Designing a nanobody against a DUF503 protein

One glutamate, set on a helix of the target, meets all three binding loops of the starting nanobody. The target is a DUF503 domain-containing protein from Bacillota, and the site spans that helix and the strands beside it.

The target sequence is: MVVGVCRLQLRLPETFSLKDKRRIIKSLQDKIKARFNLSVAEVAFQEEKDLSELALAAVGTARDPVHRMFMKSLELVENDGRGEVLGVEVEWR

The starting nanobody is: QVQLVESGGGLVQPGGSLRLSCAASGSIFDVLSQGWYRQAPGKQRELVAHITSNGFTNYADSVKGRFTISRDNAKNTVYLQMNSLKPEDTAVYYCNEKRFDFDISSDSDNLLYTSWGQGTQVTVSS

The predicted pose of the binder on its target:
Amino acid sequence: MVVGVCRLQLRLPETFSLKDKRRIIKSLQDKIKARFNLSVAEVAFQEEKDLSELALAAVGTARDPVHRMFMKSLELVENDGRGEVLGVEVEWR
Amino acid sequence: QVQLVESGGGLVQPGGSLRLSCAASGSIFDVLSQGWYRQAPGKQRELVAHITSNGFTNYADSVKGRFTISRDNAKNTVYLQMNSLKPEDTAVYYCNEKRFDFDISSDSDNLLYTSWGQGTQVTVSS
């Protein structure tokens, strides 16, 4: 049994308001949850209009299937394009 | 290690066109996305255009309809076609490339690798 946690660090355009950022971040979370069996939350920069950190988490029998879900979620965020991915960190427990 | 070299900048009159090129050396098999950014004096760097490995494109609102990002995978080169240029497009233009590390056996603090070019100047003035 493995537990994976993936943290995505995002930058939003400076022309966005905090309200716009929150709407985009919620939309990204909903898109990820709709495609994958992942727990998703914004875990940092909640009051910053131009930054966000999303955490994705899953339990699995092996690292490969969980890691593939993280990779596909990253691709989903990149294809969406409203947020710039600055960093991706993965931890296993 | 990826190295990025921008070219094609210069001085152009309003309404003119330029085509920027970003040549990459290194591996393209891990590429997640490539983008063009710009930074005007006294301002923060901003996204201009972005293309993913799957071919999805995104543009800043200020350049939609005027700029086109494209990629030639055979040449490992990303292009930015800039039409109907305006004085407010004056900036240093940077390209970047993002790659994701596929090695699932390592615990890593950051699996996203971003490479930046040195930039090319675009000046739009009469």

Every structure and every change in binding described here comes from computation, not measurement. Residues are numbered sequentially along each chain, without an antibody numbering scheme.

The glutamate is target Glu78, approached by the binder's Leu32 and Ser33 in CDR1, His50 and Thr52 in CDR2, and Lys98 in CDR3. The rest of the long CDR3 reaches along the helix and strands. Each trial makes one or more swaps in the template, meaning the best design so far. Swapped residues are always the binder's.

1. Is swapping Leu111 to Ser and Leu112 to Glu likely to strengthen binding? Prediction: No, it probably weakens it. In the template, these CDR3 leucines lie against a target strand. Leu111 touches Val90 and makes a backbone hydrogen bond with Val88, while Leu112 covers Val85 through Val88. The variant cannot be placed reliably, plausibly because polar side chains suit this greasy stretch poorly.

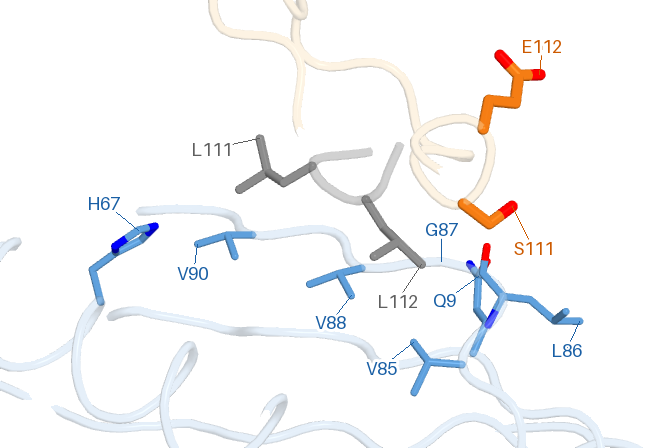
Leu111 to Ser and Leu112 to Glu on the template's pose near target Val85, Val88 and Val90, with old side chains gray, new ones orange and target residues blue. Each close-up shows one of several predicted models, with close polar atoms joined by dashes; the discussion ignores those that don't recur across predictions.

2. Does the variant with Ser105 to Glu and Leu112 to Pro gain or lose affinity? Prediction: It loses affinity. Ser105, in CDR3, has no lasting contact to give up, whereas Leu112 rests on the target strand. Proline restricts the backbone and may disrupt that fit, but the variant's position is uncertain and the two swaps cannot be separated.

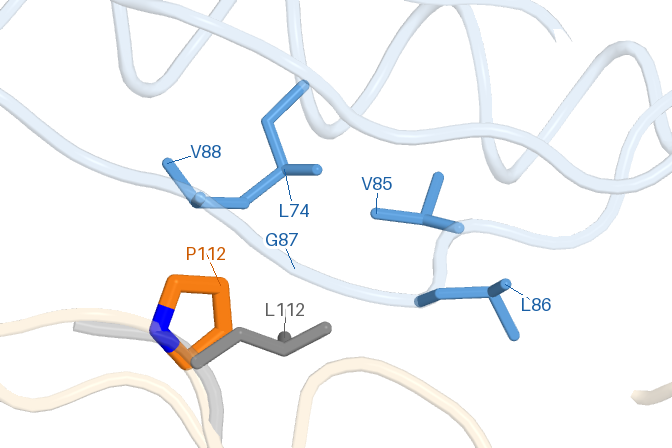
Leu112 to Pro on the template's pose, beside target Val85 through Val88.

3. Is swapping Leu32 to Glu and Phe100 to Trp harmful or helpful? Prediction: Harmful, apparently. Leu32 sits against target Leu74, Glu75 and Glu78, and Phe100, in CDR3, against target Met71, Leu74 and Val88. No dependable binding mode emerges. The new glutamate may be repelled by its acidic neighbours, or the tryptophan may be too bulky.

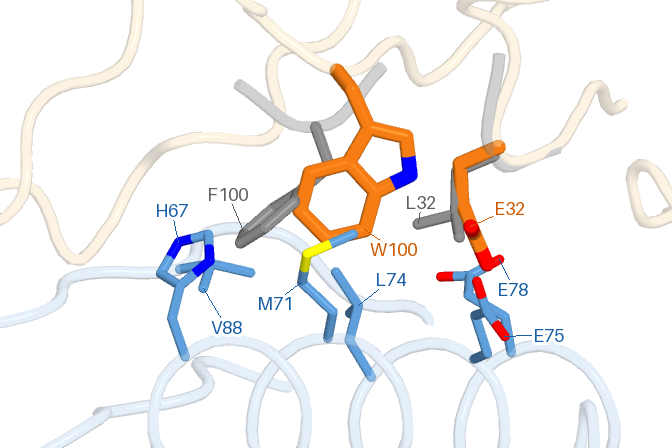
Leu32 to Glu and Phe100 to Trp on the template's pose, near target Met71, Leu74, Glu75 and Glu78.

4. Might the variant with Phe56 to Val and Phe100 to Tyr be expected to bind more poorly? Prediction: No; it should bind better. Val56, in CDR2, still touches target Asn79 with a smaller side chain. Tyr100 keeps target Met71 but lets go of Leu74 and Val88. These contacts do not explain the gain, and neither swap can be credited alone. Both enter the template.

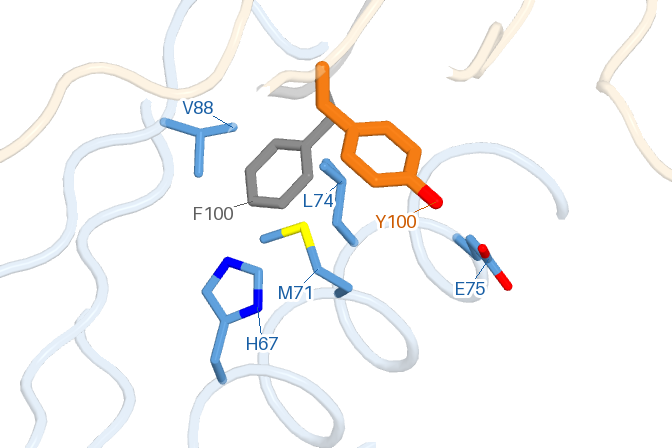
Phe100 to Tyr, with target Met71, Leu74 and Val88.

5. Does the Ser105 to Arg variant bind less well than the template? Prediction: No, about as well. Ser105 only grazes target Arg63, and the arginine finds no steady partner. This side chain seems to contribute little to the interface, and the template keeps its serine.

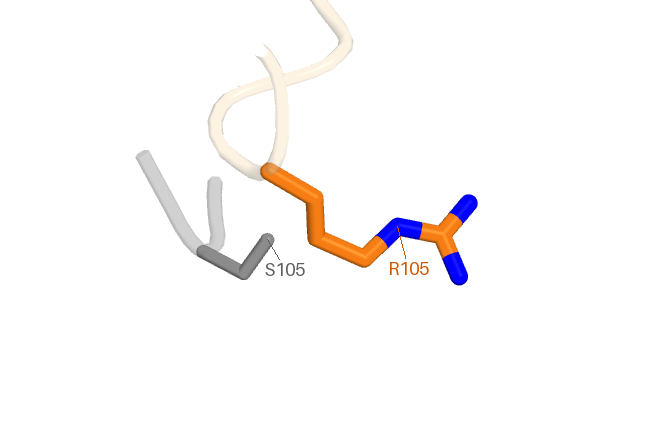
Ser105 to Arg, with the old binder laid onto the new pose and no target residue close enough to draw.

6. Is Leu111 to Asp likely to strengthen binding? Prediction: No, it probably weakens it. Aspartate merely brushes target Val88, losing both the backbone hydrogen bond there and the packing against Val90. A short, charged side chain is costly to remove from water, and these valines offer it no compensation.

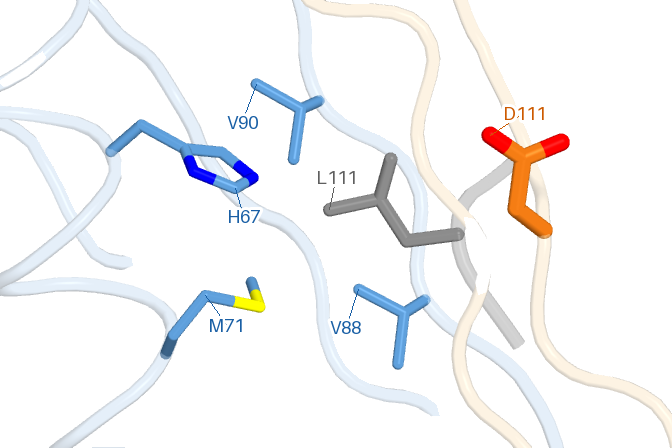
Leu111 to Asp, near target Val88 and Val90.

7. Does the variant with Ile104 to Pro and Asp109 to Tyr gain or lose affinity? Prediction: It loses a great deal. In the template's CDR3, Ile104 leans on target Arg63, Asp64 and His67 and makes a backbone hydrogen bond to Arg63, while Asp109 skims target Val88 through Val90. The variant has no trustworthy pose. Proline could distort the loop, though this pair alone cannot show which swap is responsible.

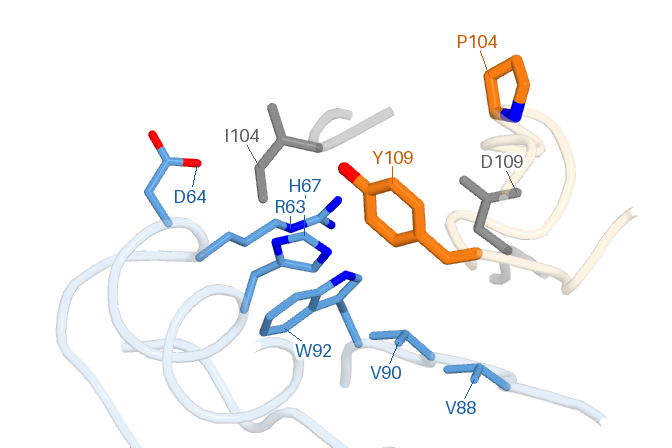
Ile104 to Pro and Asp109 to Tyr, with target Arg63, His67, Val90 and Trp92.

8. Is swapping Ser33 to Lys and Leu112 to Val harmful or helpful? Prediction: Very harmful, apparently. Lys33 replaces a hydrogen bond to target Glu78 with a salt bridge, but Val112 reaches only Val88 of the four strand residues that leucine covers. Elsewhere, the binder's Lys98 gains a salt bridge to target Glu84, CDR2 shifts its contacts around target Glu78 and Asn79, and the binder's Asp107 loses its salt bridge to target Arg63. New charge pairs do not guarantee a better overall fit.

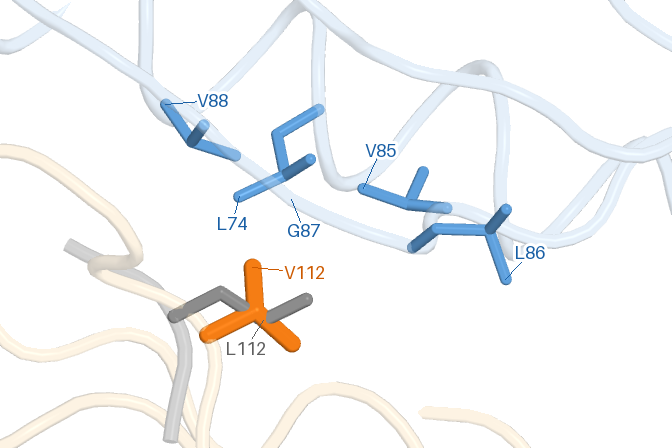
Leu112 to Val, beside target Val85 through Val88.

9. Might the Ser33 to Ala variant be expected to bind more poorly? Prediction: Yes, poorer binding is expected. Alanine lacks the hydroxyl that bonds to target Glu78 and hardly reaches that residue. A hydrogen bond appears between framework Tyr37 and target Glu84, but seemingly does not make up the loss.

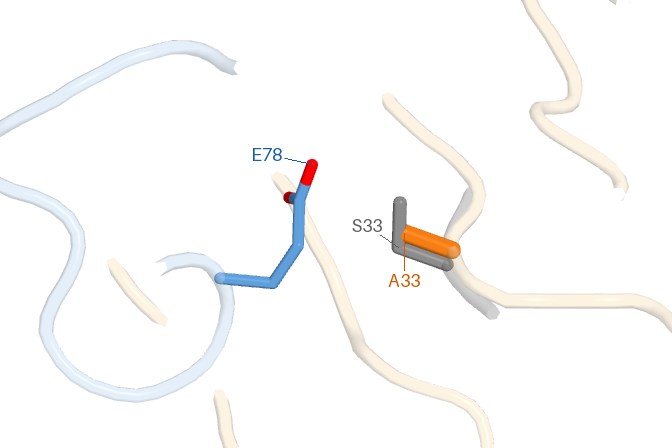
Ser33 to Ala, next to target Glu78.

10. Does the Tyr100 to Asn variant bind less well than the template? Prediction: Yes, far less well. The tyrosine ring rests on target Met71, and with asparagine the complex can no longer be modelled with confidence. A small amide probably cannot replace the broad surface that an aromatic ring offers methionine.

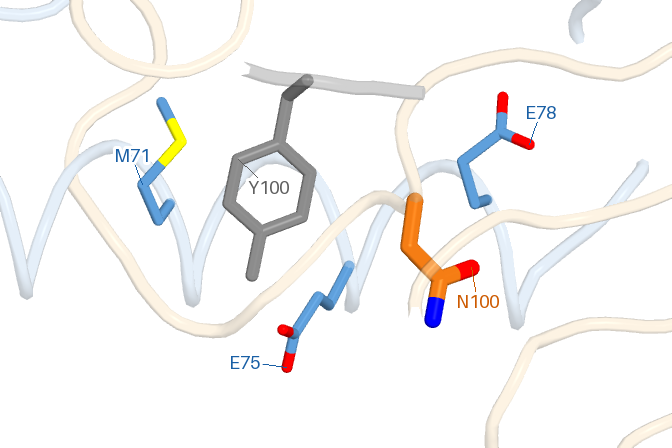
Tyr100 to Asn on the template's pose, near target Met71, Glu75 and Glu78.

11. Is Thr52 to Tyr likely to strengthen binding? Prediction: No, it probably weakens it greatly. Thr52 tucks against target Glu78 and Asn79 and hydrogen bonds to the latter. The variant settles into no clear arrangement, which suggests that this spot at the helix end has too little room for a ring.

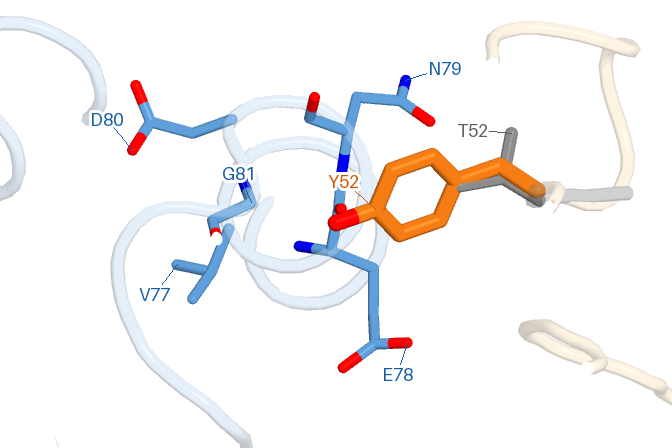
Thr52 to Tyr on the template's pose, beside target Glu78, Asn79 and Asp80.

12. Does the Asp109 to Tyr variant gain or lose affinity? Prediction: It gains a great deal. Where aspartate only skims the strand, tyrosine packs against target His67, Val90 and Trp92, hydrogen bonds to His67 and Trp92, and pairs its backbone with Val90. The binder's Leu111 also picks up target Leu74, although Leu112 slips off target Leu86. A ring with a polar tip seems well suited to bridging helix and strand here. Tyr109 joins the template, and its success alone points to Pro104 as the likely trouble in trial 7.

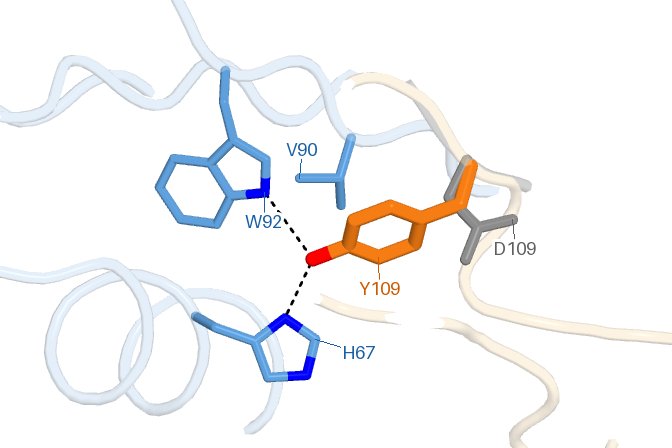
Asp109 to Tyr, among target His67, Val90 and Trp92.

13. Is Leu111 to Glu harmful or helpful? Prediction: Very harmful, apparently. Leu111 now nestles among target Met71, Leu74, Val88 and Val90, keeping its backbone bond to Val88. Glutamate leaves the binding mode unresolved. Together with trial 6, this suggests that the hydrophobic patch rejects an acid, whether short or long.

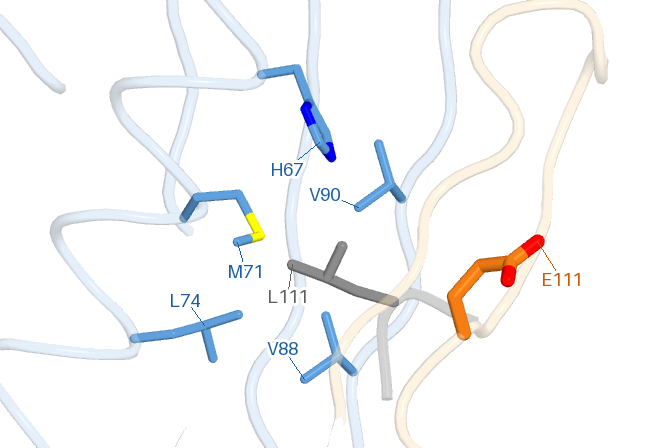
Leu111 to Glu, with target Met71, Leu74, Val88 and Val90.

14. Might the variant with Ile104 to Val and Tyr109 to Asp be expected to bind more poorly? Prediction: Yes, much poorer binding is expected. Val104 keeps target His67 but loses Arg63 and Asp64, and Asp109 makes only glancing contact with the strand. The binder's Ser106 and Asp107 also lose backbone bonds to target Arg63 and Trp92, respectively, and new contacts from Tyr100 do not compensate. Undoing trial 12 could explain much of the drop, so the cost of valine is unclear.

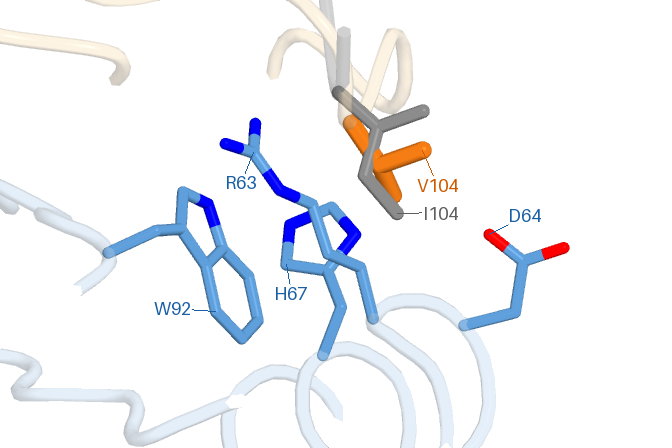
Ile104 to Val, near target Arg63, Asp64 and His67.

15. Does the variant with Val56 to Ala and Leu112 to Lys bind less well than the template? Prediction: Yes, far less well. Val56 touches target Asn79 and Leu112 touches target Val88, but the variant cannot be positioned with any assurance. Alanine offers less surface, and lysine brings a charge to a nonpolar contact; either could matter.

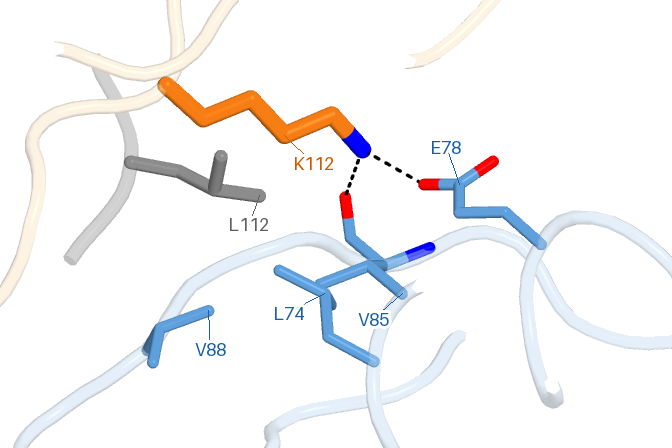
Leu112 to Lys, near target Leu74, Val85 and Val88.

16. Is swapping Thr52 to Gln and Tyr100 to Arg likely to strengthen binding? Prediction: No, it probably weakens it greatly. No credible pose is found. Glutamine may be too long to reproduce threonine's close fit at target Glu78 and Asn79, and arginine replaces the ring on target Met71 with a flexible, charged chain. Both readings agree with trials 10 and 11, though neither is isolated here.

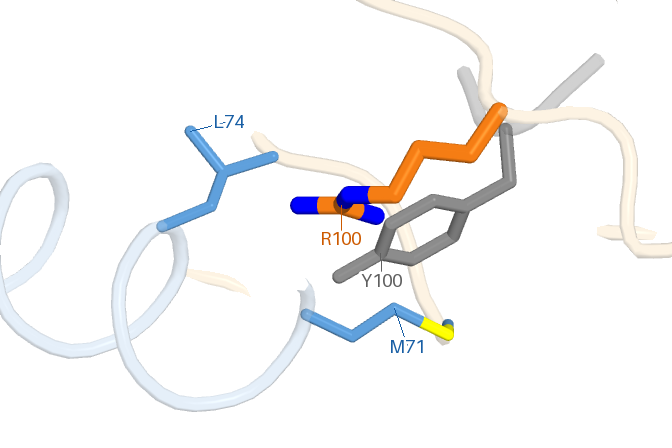
Tyr100 to Arg on the template's pose, beside target Met71 and Leu74.

17. Does the Tyr109 to Leu variant gain or lose affinity? Prediction: It loses a great deal. Leucine gives up the hydrogen bonds and packing at target His67, Val90 and Trp92, and only brushes the strand. The binder's Ile104 and Ser105 also lose contacts with target Arg63. Hydrophobicity alone appears insufficient at this position.

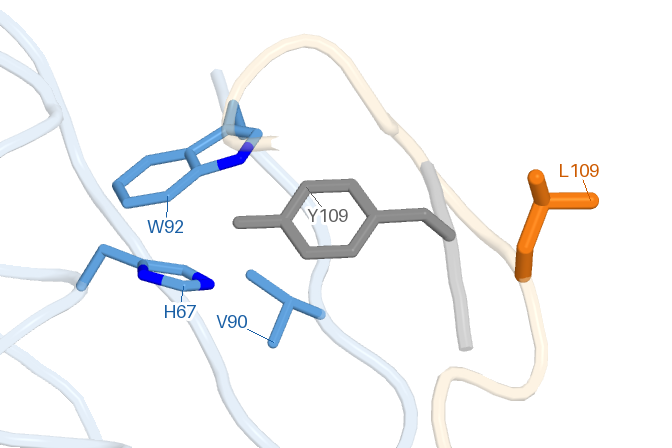
Tyr109 to Leu, with target His67, Val90 and Trp92.

18. Is swapping Asp107 to Met and Tyr109 to Met harmful or helpful? Prediction: Very harmful, apparently. Met107 keeps the backbone bond to target Trp92 and packs against that residue, but forfeits the salt bridge to target Arg63. Met109 retains only the backbone bond to target Val90. Preserving the backbone pairing seems not to be enough when the charge pair and the ring go together.

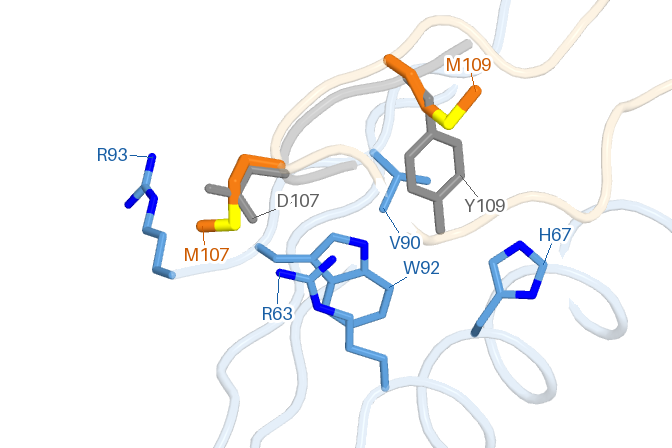
Asp107 to Met and Tyr109 to Met, near target Arg63, His67, Val90 and Trp92.

19. Might the His50 to Asp variant be expected to bind more poorly? Prediction: Yes, much poorer binding is expected. His50 lies against target Glu78 and hydrogen bonds to it. With aspartate, the placement becomes doubtful, probably because a hydrogen bond donor gives way to a negative charge facing another.

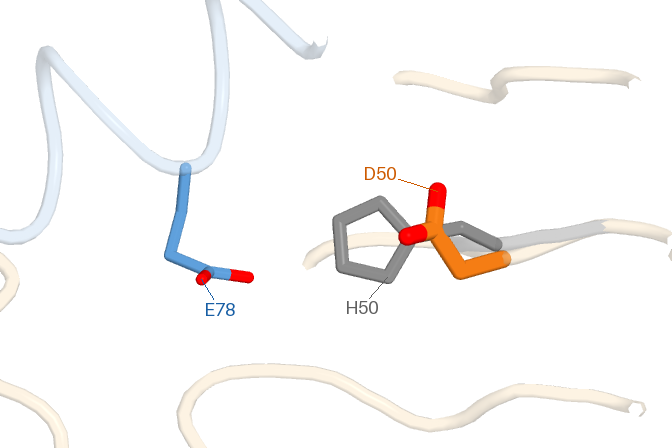
His50 to Asp on the template's pose, next to target Glu78.

The best design overall is the template from trial 12, carrying Phe56 to Val, Phe100 to Tyr and Asp109 to Tyr. It has a confidently modelled interface and is predicted to bind far better than the start.

Its sequence is: QVQLVESGGGLVQPGGSLRLSCAASGSIFDVLSQGWYRQAPGKQRELVAHITSNGVTNYADSVKGRFTISRDNAKNTVYLQMNSLKPEDTAVYYCNEKRYDFDISSDSYNLLYTSWGQGTQVTVSS

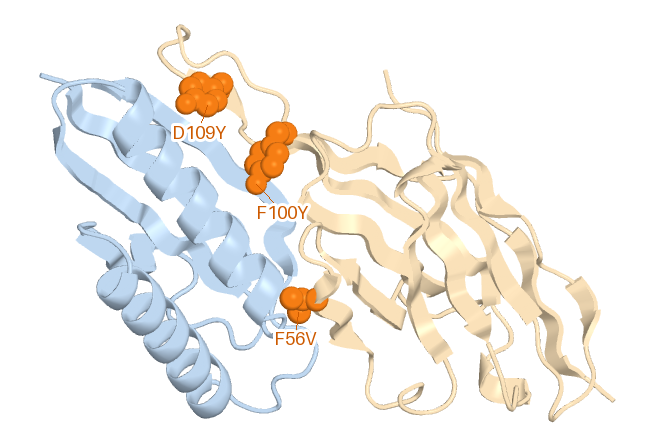
The whole final complex, with the target pale blue, the binder pale orange and the side chains that differ from the start as orange spheres.

What does this target want from a binder? The predictions favor a CDR3 that pairs its backbone with the target strand at Val88, Val90 and Trp92 while laying side chains against the helix. The clearest gain comes from tyrosine at binder position 109, where it both packs and hydrogen bonds with target His67 and Trp92. They also favor leucine at 111 for the hydrophobic patch and an aromatic ring at 100, tyrosine in the best design, for target Met71. Keeping Leu32, Ile104, Asp107 and Leu112 looks prudent, though each is changed only alongside another swap.

Around target Glu78 and Asn79, the predictions favor compact hydrogen bonding partners: the binder's Ser33, His50 and Thr52. They argue against acids at binder positions 50 and 111, bulk at 52, a small polar residue at 100, loss of the ring at 109 and, less directly, proline within this stretch of CDR3.